# Substitutions in a minibinder against a winged helix protein

An arginine, long and positively charged among small alanines, stands out in the largely helical binding site on the target, a winged helix DNA-binding domain-containing protein from Burkholderiales.

Target sequence: MNTTLPQFDPLLHQPLRTQIAAYLAARGEATFSELKQALKATDGNLDSHMTKFTDVGYVKARKQEAATGRAQTVFSLTPAGRKALAAYIAQLHTLMTLSEAAPALPTASQRVRPA

Starting minibinder, 76 residues: QSFAARLESSSNSALLAAFGAALIAAYGTGSVEAGVEEFEREAAKRERRESREERRRRRRELRELLRAMLRWFRSQ

Predicted complex (target, then binder):
Amino acid sequence: MNTTLPQFDPLLHQPLRTQIAAYLAARGEATFSELKQALKATDGNLDSHMTKFTDVGYVKARKQEAATGRAQTVFSLTPAGRKALAAYIAQLHTLMTLSEAAPALPTASQRVRPA
Amino acid sequence: QSFAARLESSSNSALLAAFGAALIAAYGTGSVEAGVEEFEREAAKRERRESREERRRRRRELRELLRAMLRWFRSQ
């Protein structure tokens, strides 16, 4: 009760949005189709999340001509998005280490622990 | 410095990229160890001197972080 819990970034504190940001950090950039396949997301759900990201300035979009000649939108993290993701991961790690009990070592057999 | 502190205090996009790849691999397979392997594959591209003890500490912290995040993602 003595700690002020950090305010999590509301954009990043959502499982799919965290994964989108991680994917873009890992790949540098991705098309809508690549994100949809990699994250097994629906079109509408993904489009909603990408709109939120571009609106706050964490992601940018650009047009690119694919090898087939079709235009594609390519997304990437902005510097602000990279900083926000790094900060969010650090906050999660800090919170989890503060809340961590001394968990039992899992073994092949169950044991009654002295407590 | 802990792994998470290095992520936050650094604008090192290669480290963040390696972590991002690790998380996607861990989520897609359900395996923390797959995530650790992917991180090391991506990090090896940067070639950095690291003592055996530093590497062991980093692997432990990374494993714990990936496990915690997988648990959080599953509970949502």
């Amino acid at each position: 009760m003595n700690t002020t819990l950090p305010q999590f970034d509301p954009l990043l504190h959502q499982p799919l949005r965290t994964q989108i940001a991680a994917y873009l950090a890992a790949r540098g950039e991705a098309t809508f189709s690549e994100l949809k396949q990699a994250l097994k997301a629906t079109d509408g759900n993904l489009d909603s999340h990408m709109t939120k990201f571009t609106d706050v300035g964490y992601v940018k979009a650009r047009k690119q001509e694919a090898a087939t000649g079709r235009a594609q939108t390519v997304f990437s993290l902005t510097p602000a998005g990279r900083k926000a993701l790094a900060a969010y991961i650090a906050q999660l790690h800090t919170l989890m280490t503060l809340s961590e009990a001394a968990p039992a070592l899992p073994t092949a057999s169950q044991r009654v622990r002295p407590a | 410095q802990s792994f998470a502190a290095r992520l936050e205090s650094s604008s090192n996009s290669a480290l963040l990229a390696a972590f991002g790849a690790a998380l996607i691999a861990a989520y897609g397979t359900g395996s923390v160890e797959a995530g650790v392997e992917e991180f090391e594959r991506e990090a090896a591209k940067r070639e950095r001197r690291e003592s055996r003890e530093e590497r062991r500490r980093r692997r432990r912290e990374l494993r714990e972080l990936l496990r915690a995040m997988l648990r959080w993602f599953r509970s949502q």

The binder meets the site mainly through helices 1, 2 and 4, and each step alters the working design, the best binder so far. Every structure and effect on binding described here comes from computation, not experiment.

## Step 1: L15P/Y27N

On a first look, L15P/Y27N is predicted to hurt binding. Binder Tyr27 originally rests against target Gln19, Leu15 has no steady partner, and the variant cannot be placed reliably. Proline may distort helix 2, but the two effects are not separated.

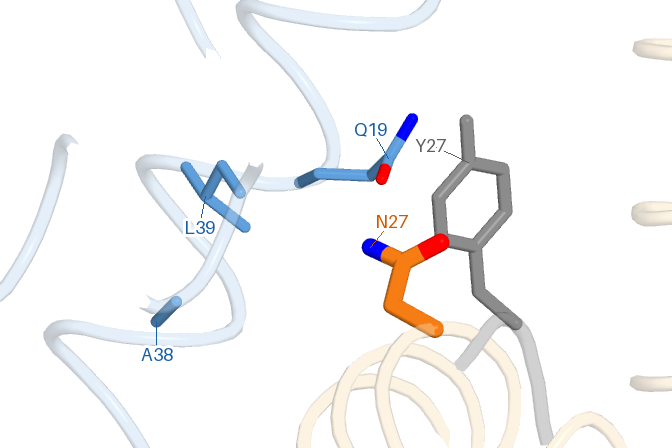
Y27N overlaid on the earlier pose, with the old side chain gray, the new one orange, and target Gln19, Ala38 and Leu39 blue. Dashes in these pictures mark polar contacts in a single prediction; the description keeps to bonds found in a majority of the models.

## Step 2: F19I/G20T

F19I/G20T amounts to a predicted downgrade. Binder Phe19 lies against target Ile89, and Gly20 grazes target Ala22 and Ala26. The variant's position is uncertain; two β-branched residues may suit this closely fitted helix poorly.

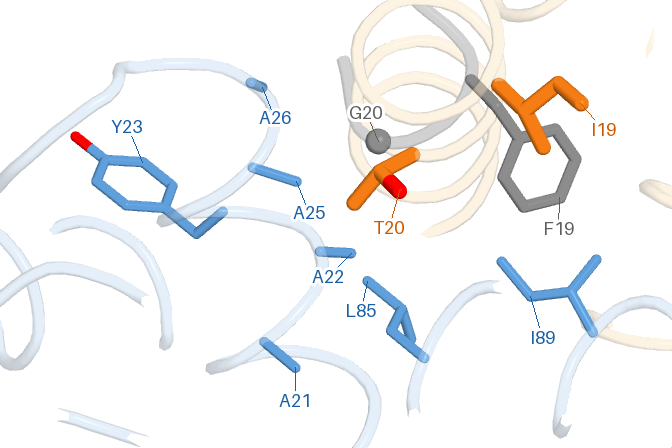
F19I/G20T on the earlier pose, near target Ala22, Ala26 and Ile89.

## Step 3: A17Y

The A17Y variant is modelled as a weaker binder than the working design. Binder Ala17 just reaches target Ala25 and Ala26. Tyrosine yields no dependable arrangement, perhaps because its ring lacks room.

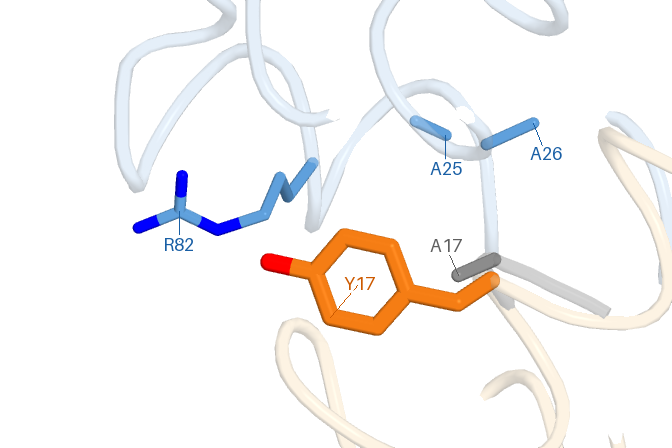
A17Y beside target Ala25, Ala26 and Arg82.

## Step 4: E8R/S13A/F19Y

Grafting E8R/S13A/F19Y onto the working design loosens its predicted grip. Binder Glu8 and Phe19 meet target Ala90 and Ile89 respectively, while Ser13 has no steady contact. Without a reliable complex, the charge reversal and added hydroxyl are only possible causes.

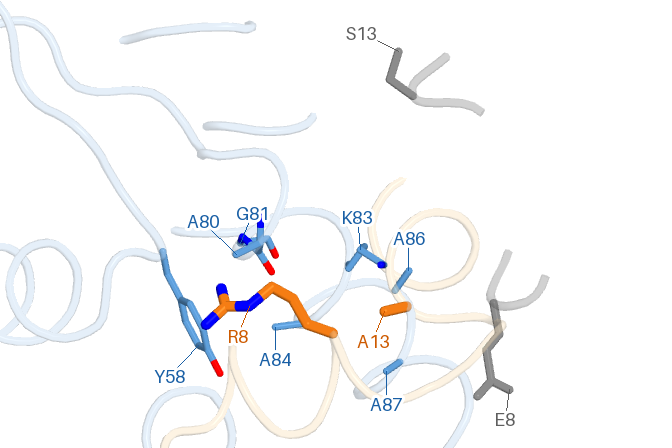
E8R/S13A on the earlier pose, near target Lys83, Ala86 and Ala87.

## Step 5: L16F/A68T/W72F

L16F/A68T/W72F seems, in the model, to hurt binding. All three original residues touch the target: Leu16 at target Ala25, Arg82, Leu85 and Ala86, Ala68 at target Met96, and Trp72 at target His13 and Pro15. Reshaping them together may spoil the fit, and the variant's placement is unresolved.

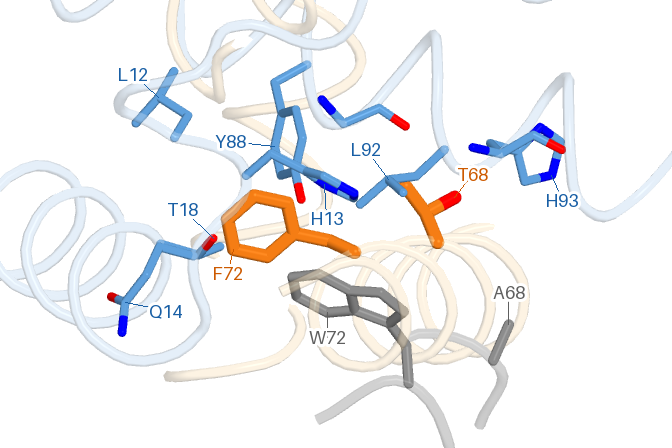
A68T/W72F on the earlier pose, near target His13, Thr18 and Leu92.

## Step 6: I24G/L65Y

I24G/L65Y is a computed downgrade. Binder Ile24 covers target Gln19, Ala22 and Tyr23, and Leu65 meets target His93. No trustworthy pose emerges; glycine's loss of nonpolar surface or tyrosine's extra bulk could be responsible.

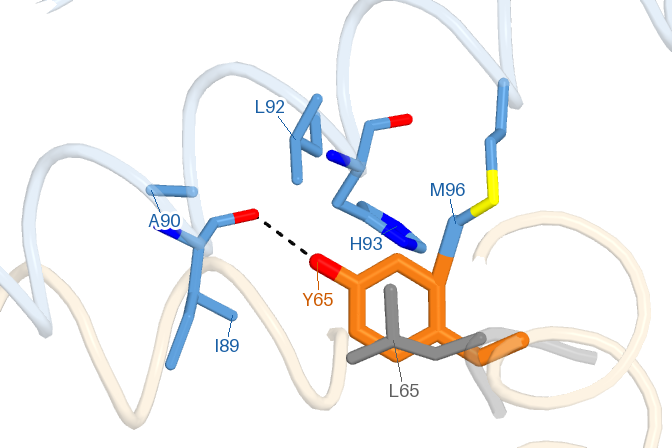
L65Y among target Leu92, His93 and Met96.

## Step 7: A21P

The A21P variant is expected to be the weaker binder. Binder Ala21 brushes target Ala26, whereas the variant has no settled position. Proline lacks a backbone amide hydrogen and probably disrupts helix 2.

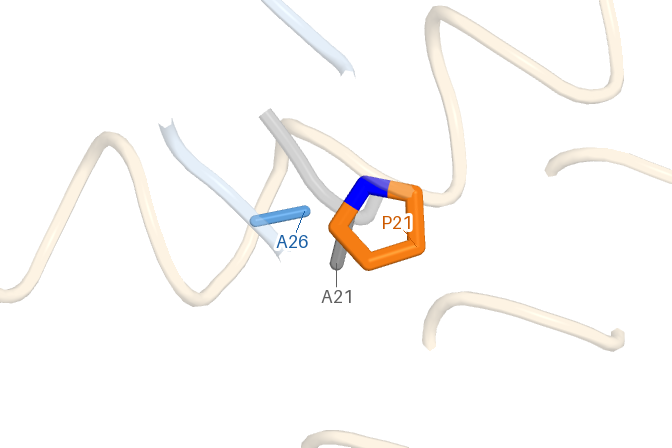
A21P beside target Ala26.

## Step 8: F19N

Introducing F19N loosens the modelled grip. A small polar amide replaces the ring lying on target Ile89, and the complex becomes uncertain. This isolated substitution suggests that position 19 needs nonpolar bulk.

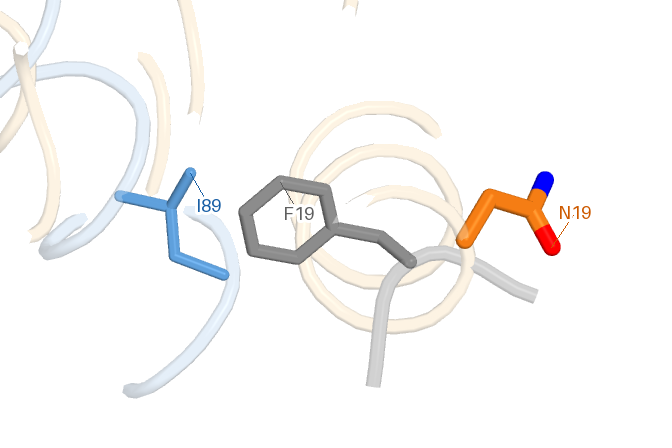
F19N on the earlier pose, beside target Ile89.

## Step 9: A14P

A14P is predicted to help binding greatly and enters the working design. Neither residue steadily touches the target, and binder Leu16 loses target Ala25, so contacts do not explain the gain. Proline may stabilize the start of helix 2, where it needs no helical hydrogen bond from its nitrogen.

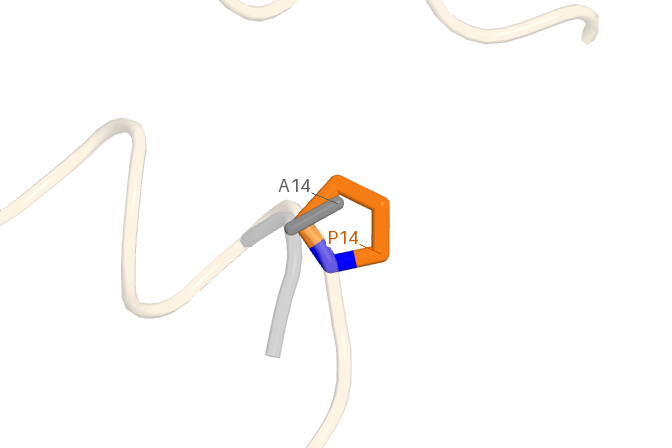
A14P, with no target residue close enough to draw.

## Step 10: A21S/L65K

A21S/L65K represents a large predicted downgrade. Binder Ala21 skims target Ala26, and Leu65 now sits against target Met96. The variant cannot be positioned with confidence, plausibly because polar groups replace nonpolar contacts.

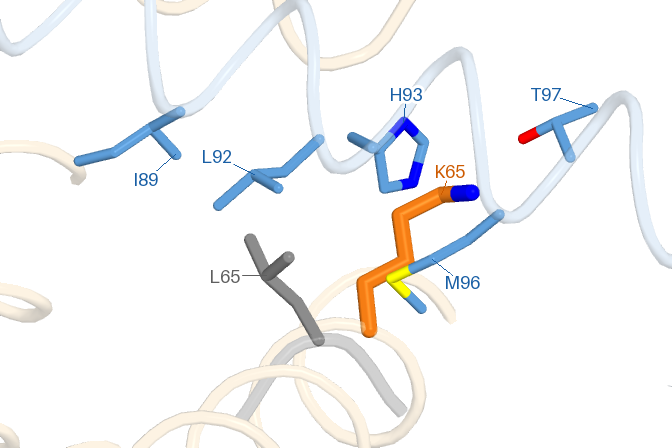
L65K on the earlier pose, near target Leu92, His93 and Met96.

## Step 11: A17L/Q76L

The A17L/Q76L variant is computed to be a far weaker binder. Binder Ala17 lightly touches target Ala25 and Ala26, and Gln76 rests on target Pro15. The new contacts are uncertain; crowding at position 17 would agree with A17Y, though Q76L may contribute.

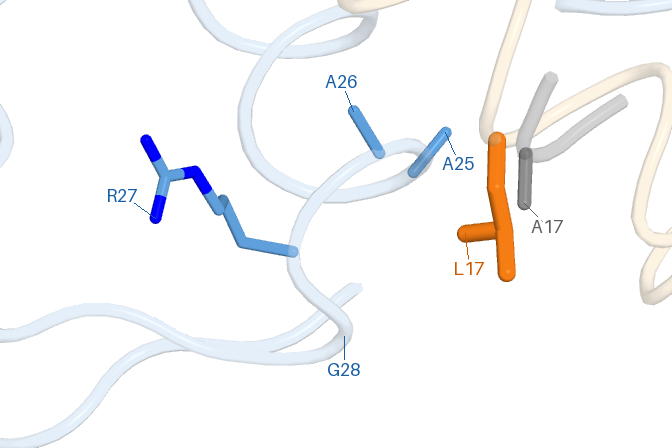
A17L near target Ala25, Ala26 and Arg27.

## Step 12: N12E

Adding N12E loosens the predicted grip. Binder Asn12 hydrogen-bonds to target Arg82, but glutamate finds no steady partner despite its complementary charge. That loss apparently outweighs binder Leu16 regaining target Ala25.

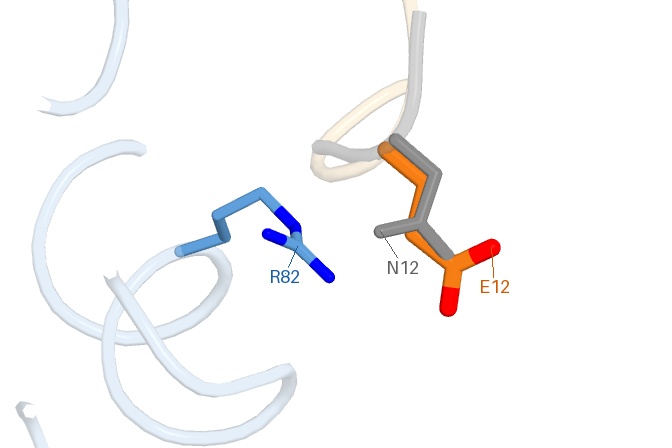
N12E beside target Arg82.

## Step 13: G28R

G28R appears to help modelled binding and is kept. Glycine makes no steady contact, whereas arginine lies against target Ala38 and hydrogen-bonds to its backbone. Its reach probably extends the interface.

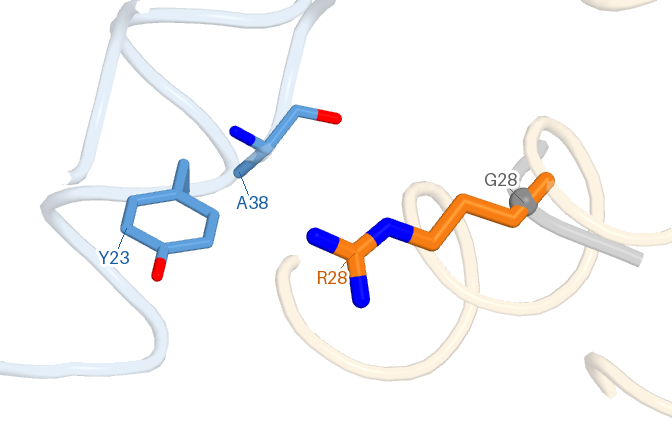
G28R with target Tyr23 and Ala38.

## Step 14: R48Y/E64R

R48Y/E64R counts as a predicted upgrade and is carried forward. Binder Glu64 sits near the like-charged target Glu100, and arginine turns that pairing into a salt bridge. Position 48 has no steady contact either way, making the charge reversal the likelier, though unisolated, cause. Binder Met69 and Trp72 gain target Ile89 and Leu105 respectively, while binder Ser11 loses target Arg82.

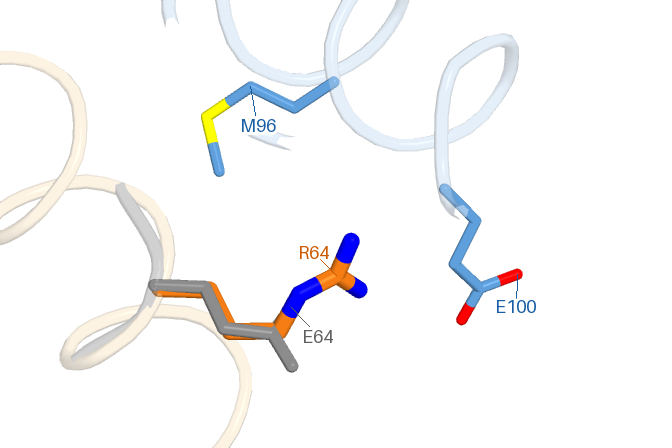
E64R with target Met96 and Glu100.

## Step 15: A4E/R28A

The A4E/R28A variant is modelled as much the weaker binder. Binder Ala4 touches target Ala90 and His93; glutamate keeps the former contact and hydrogen-bonds to target His93 and Thr94. Binder Arg64 also settles against target Glu100, but Ala28 gives up target Ala38. That loss, or the cost of desolvating glutamate, may outweigh the new bonds.

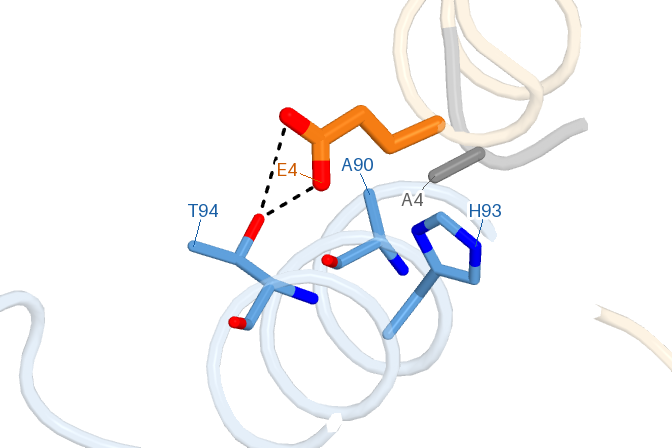
A4E with target Ala90, His93 and Thr94.

## Step 16: L7I/N12E

Grafting L7I/N12E onto the working design improves its computed grip, and both substitutions stay. Position 7 moves from target Ile89 to Ala86, and position 12 exchanges its hydrogen bond with target Arg82 for a salt bridge. The gain comes despite binder Met69 losing target Ile89 and binder Arg28 nearing target Arg27. Since N12E alone was unfavorable, its value seems to depend on Ile7 or the intervening substitutions.

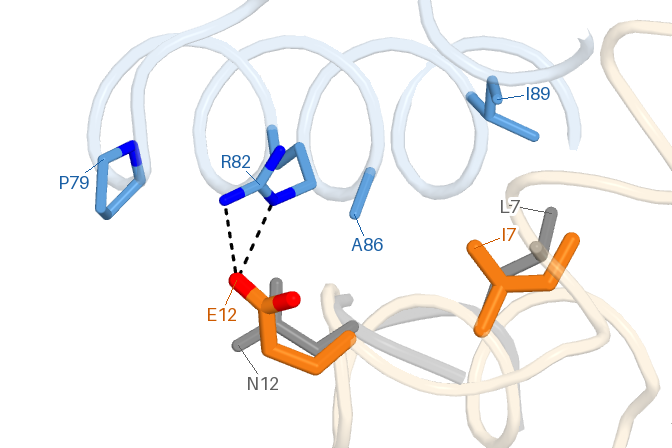
L7I/N12E with target Arg82, Ala86 and Ile89.

## Step 17: E12Q/L23H/E61Y

E12Q/L23H/E61Y is predicted to hurt binding severely. Neutral Gln12 loses the salt bridge to target Arg82. Position 23 leaves target Ala22 for Thr18 and Tyr88, hydrogen-bonding to the latter. Position 61, already against target His93, adds a hydrogen bond there and contact with target Met96. The whole binder shifts, trading other contacts; this movement or the lost charge pair may explain the decline.

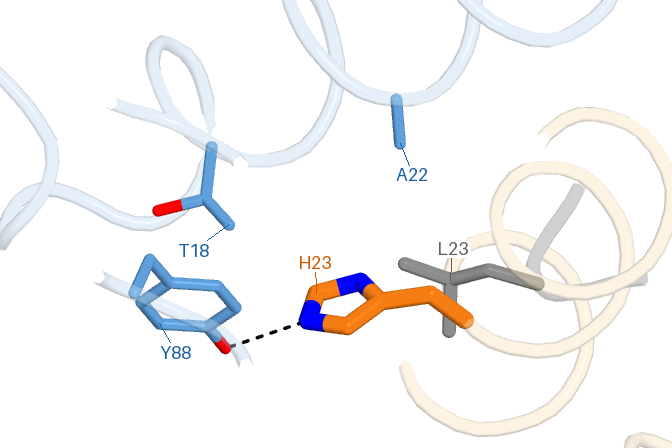
L23H with target Thr18, Ala22 and Tyr88.

## Step 18: Y27N/R46A/A68M

Y27N/R46A/A68M is an expected upgrade and is retained. Where binder Ala68 only grazes target Leu105, flexible methionine lies against target Leu92, Met96 and Leu105, plausibly filling a nonpolar gap. Binder Asn27 replaces tyrosine's contact with target Gln19 by a hydrogen bond, while position 46 loses its bond to the backbone of target Ala26. Among other changes, binder Phe3 meets target His93 and binder Glu61 hydrogen-bonds to it. No one substitution can take the credit.

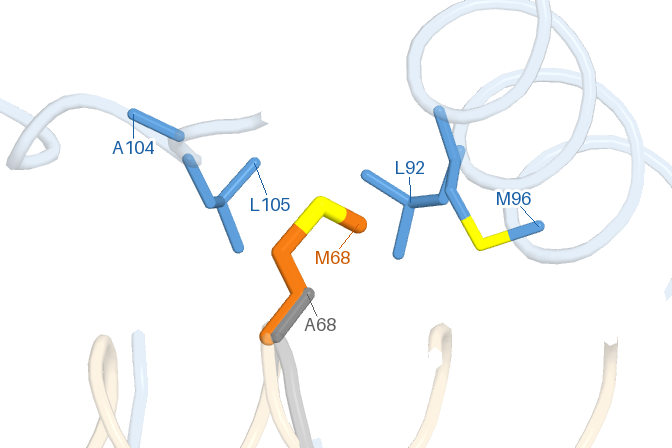
A68M with target Leu92, Met96 and Leu105.

## Step 19: E8D/S11T/L16M

The E8D/S11T/L16M variant is predicted to bind far more weakly. Binder Glu8 spans target Ala86, Ala87 and Ala90, but the shorter aspartate keeps only the first. Position 11 leaves target Lys83 and only skims target Arg82. Position 16 trades target Arg82 for Ala25 and Ile89. Reduced coverage by positions 8 and 11 may be responsible, though the effects are not separated.

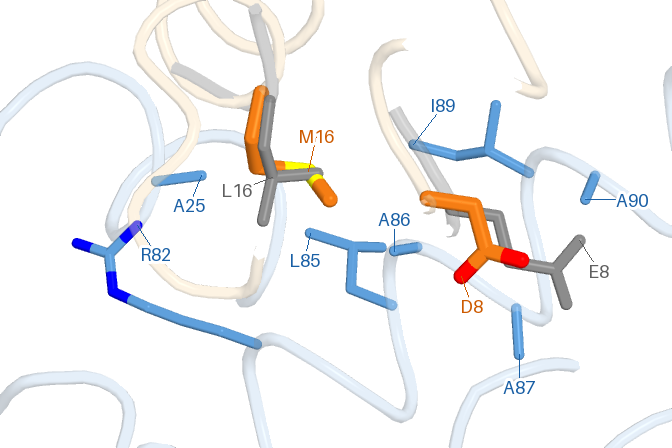
E8D/L16M with target Arg82, Ala86, Ile89 and Ala90.

## The resulting design and the target's preferences

The best design comes from step 18 and carries L7I/N12E/A14P/Y27N/G28R/R46A/R48Y/E64R/A68M. It is predicted to bind far better than the start, with a confidently modelled interface.

Final sequence: QSFAARIESSSESPLLAAFGAALIAANRTGSVEAGVEEFEREAAKAEYRESREERRRRRRELRRLLRMMLRWFRSQ

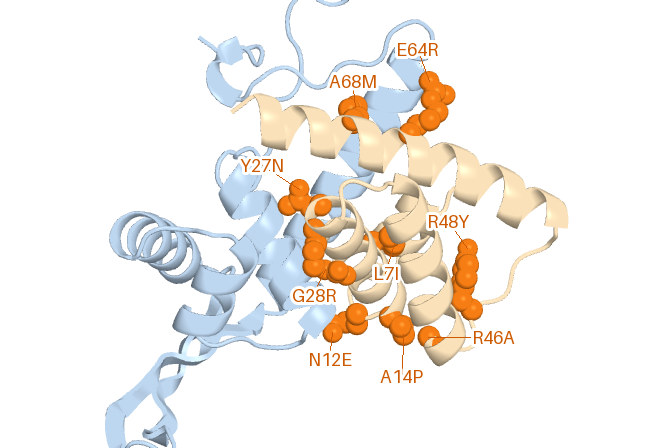
The final complex, with the target pale blue, the binder pale orange and side chains that differ from the start as orange spheres.

The predictions favor a broad nonpolar core. Binder Leu16 covers target Leu85 and Ala86, binder Phe19 meets target Ile89, and binder Ile24 lies on target Ala22 and Tyr23. On binder helix 4, Leu65, Met68 and Met69 gather around target Leu92, while the binder's aromatic Trp72 and Phe73 cover target Pro15 and Thr18.

Around this core, they favor glutamate's reach at position 8, an acid at 12 where it can pair with target Arg82, and an amide at 27 facing target Gln19, each supported only in combination. Proline at 14 and arginine at 28 help as single substitutions, although neither holds a steady target contact in the final complex. Arginine at 64 avoids a like-charge pairing with target Glu100, but finally rests on target Met96 without its salt bridge.

The predictions disfavor bulk at position 17, a small polar residue at 19 and proline within helix 2 beyond its start. Less directly, they argue against stripping the side chains at 24 or 28 and against placing lysine or tyrosine at 65.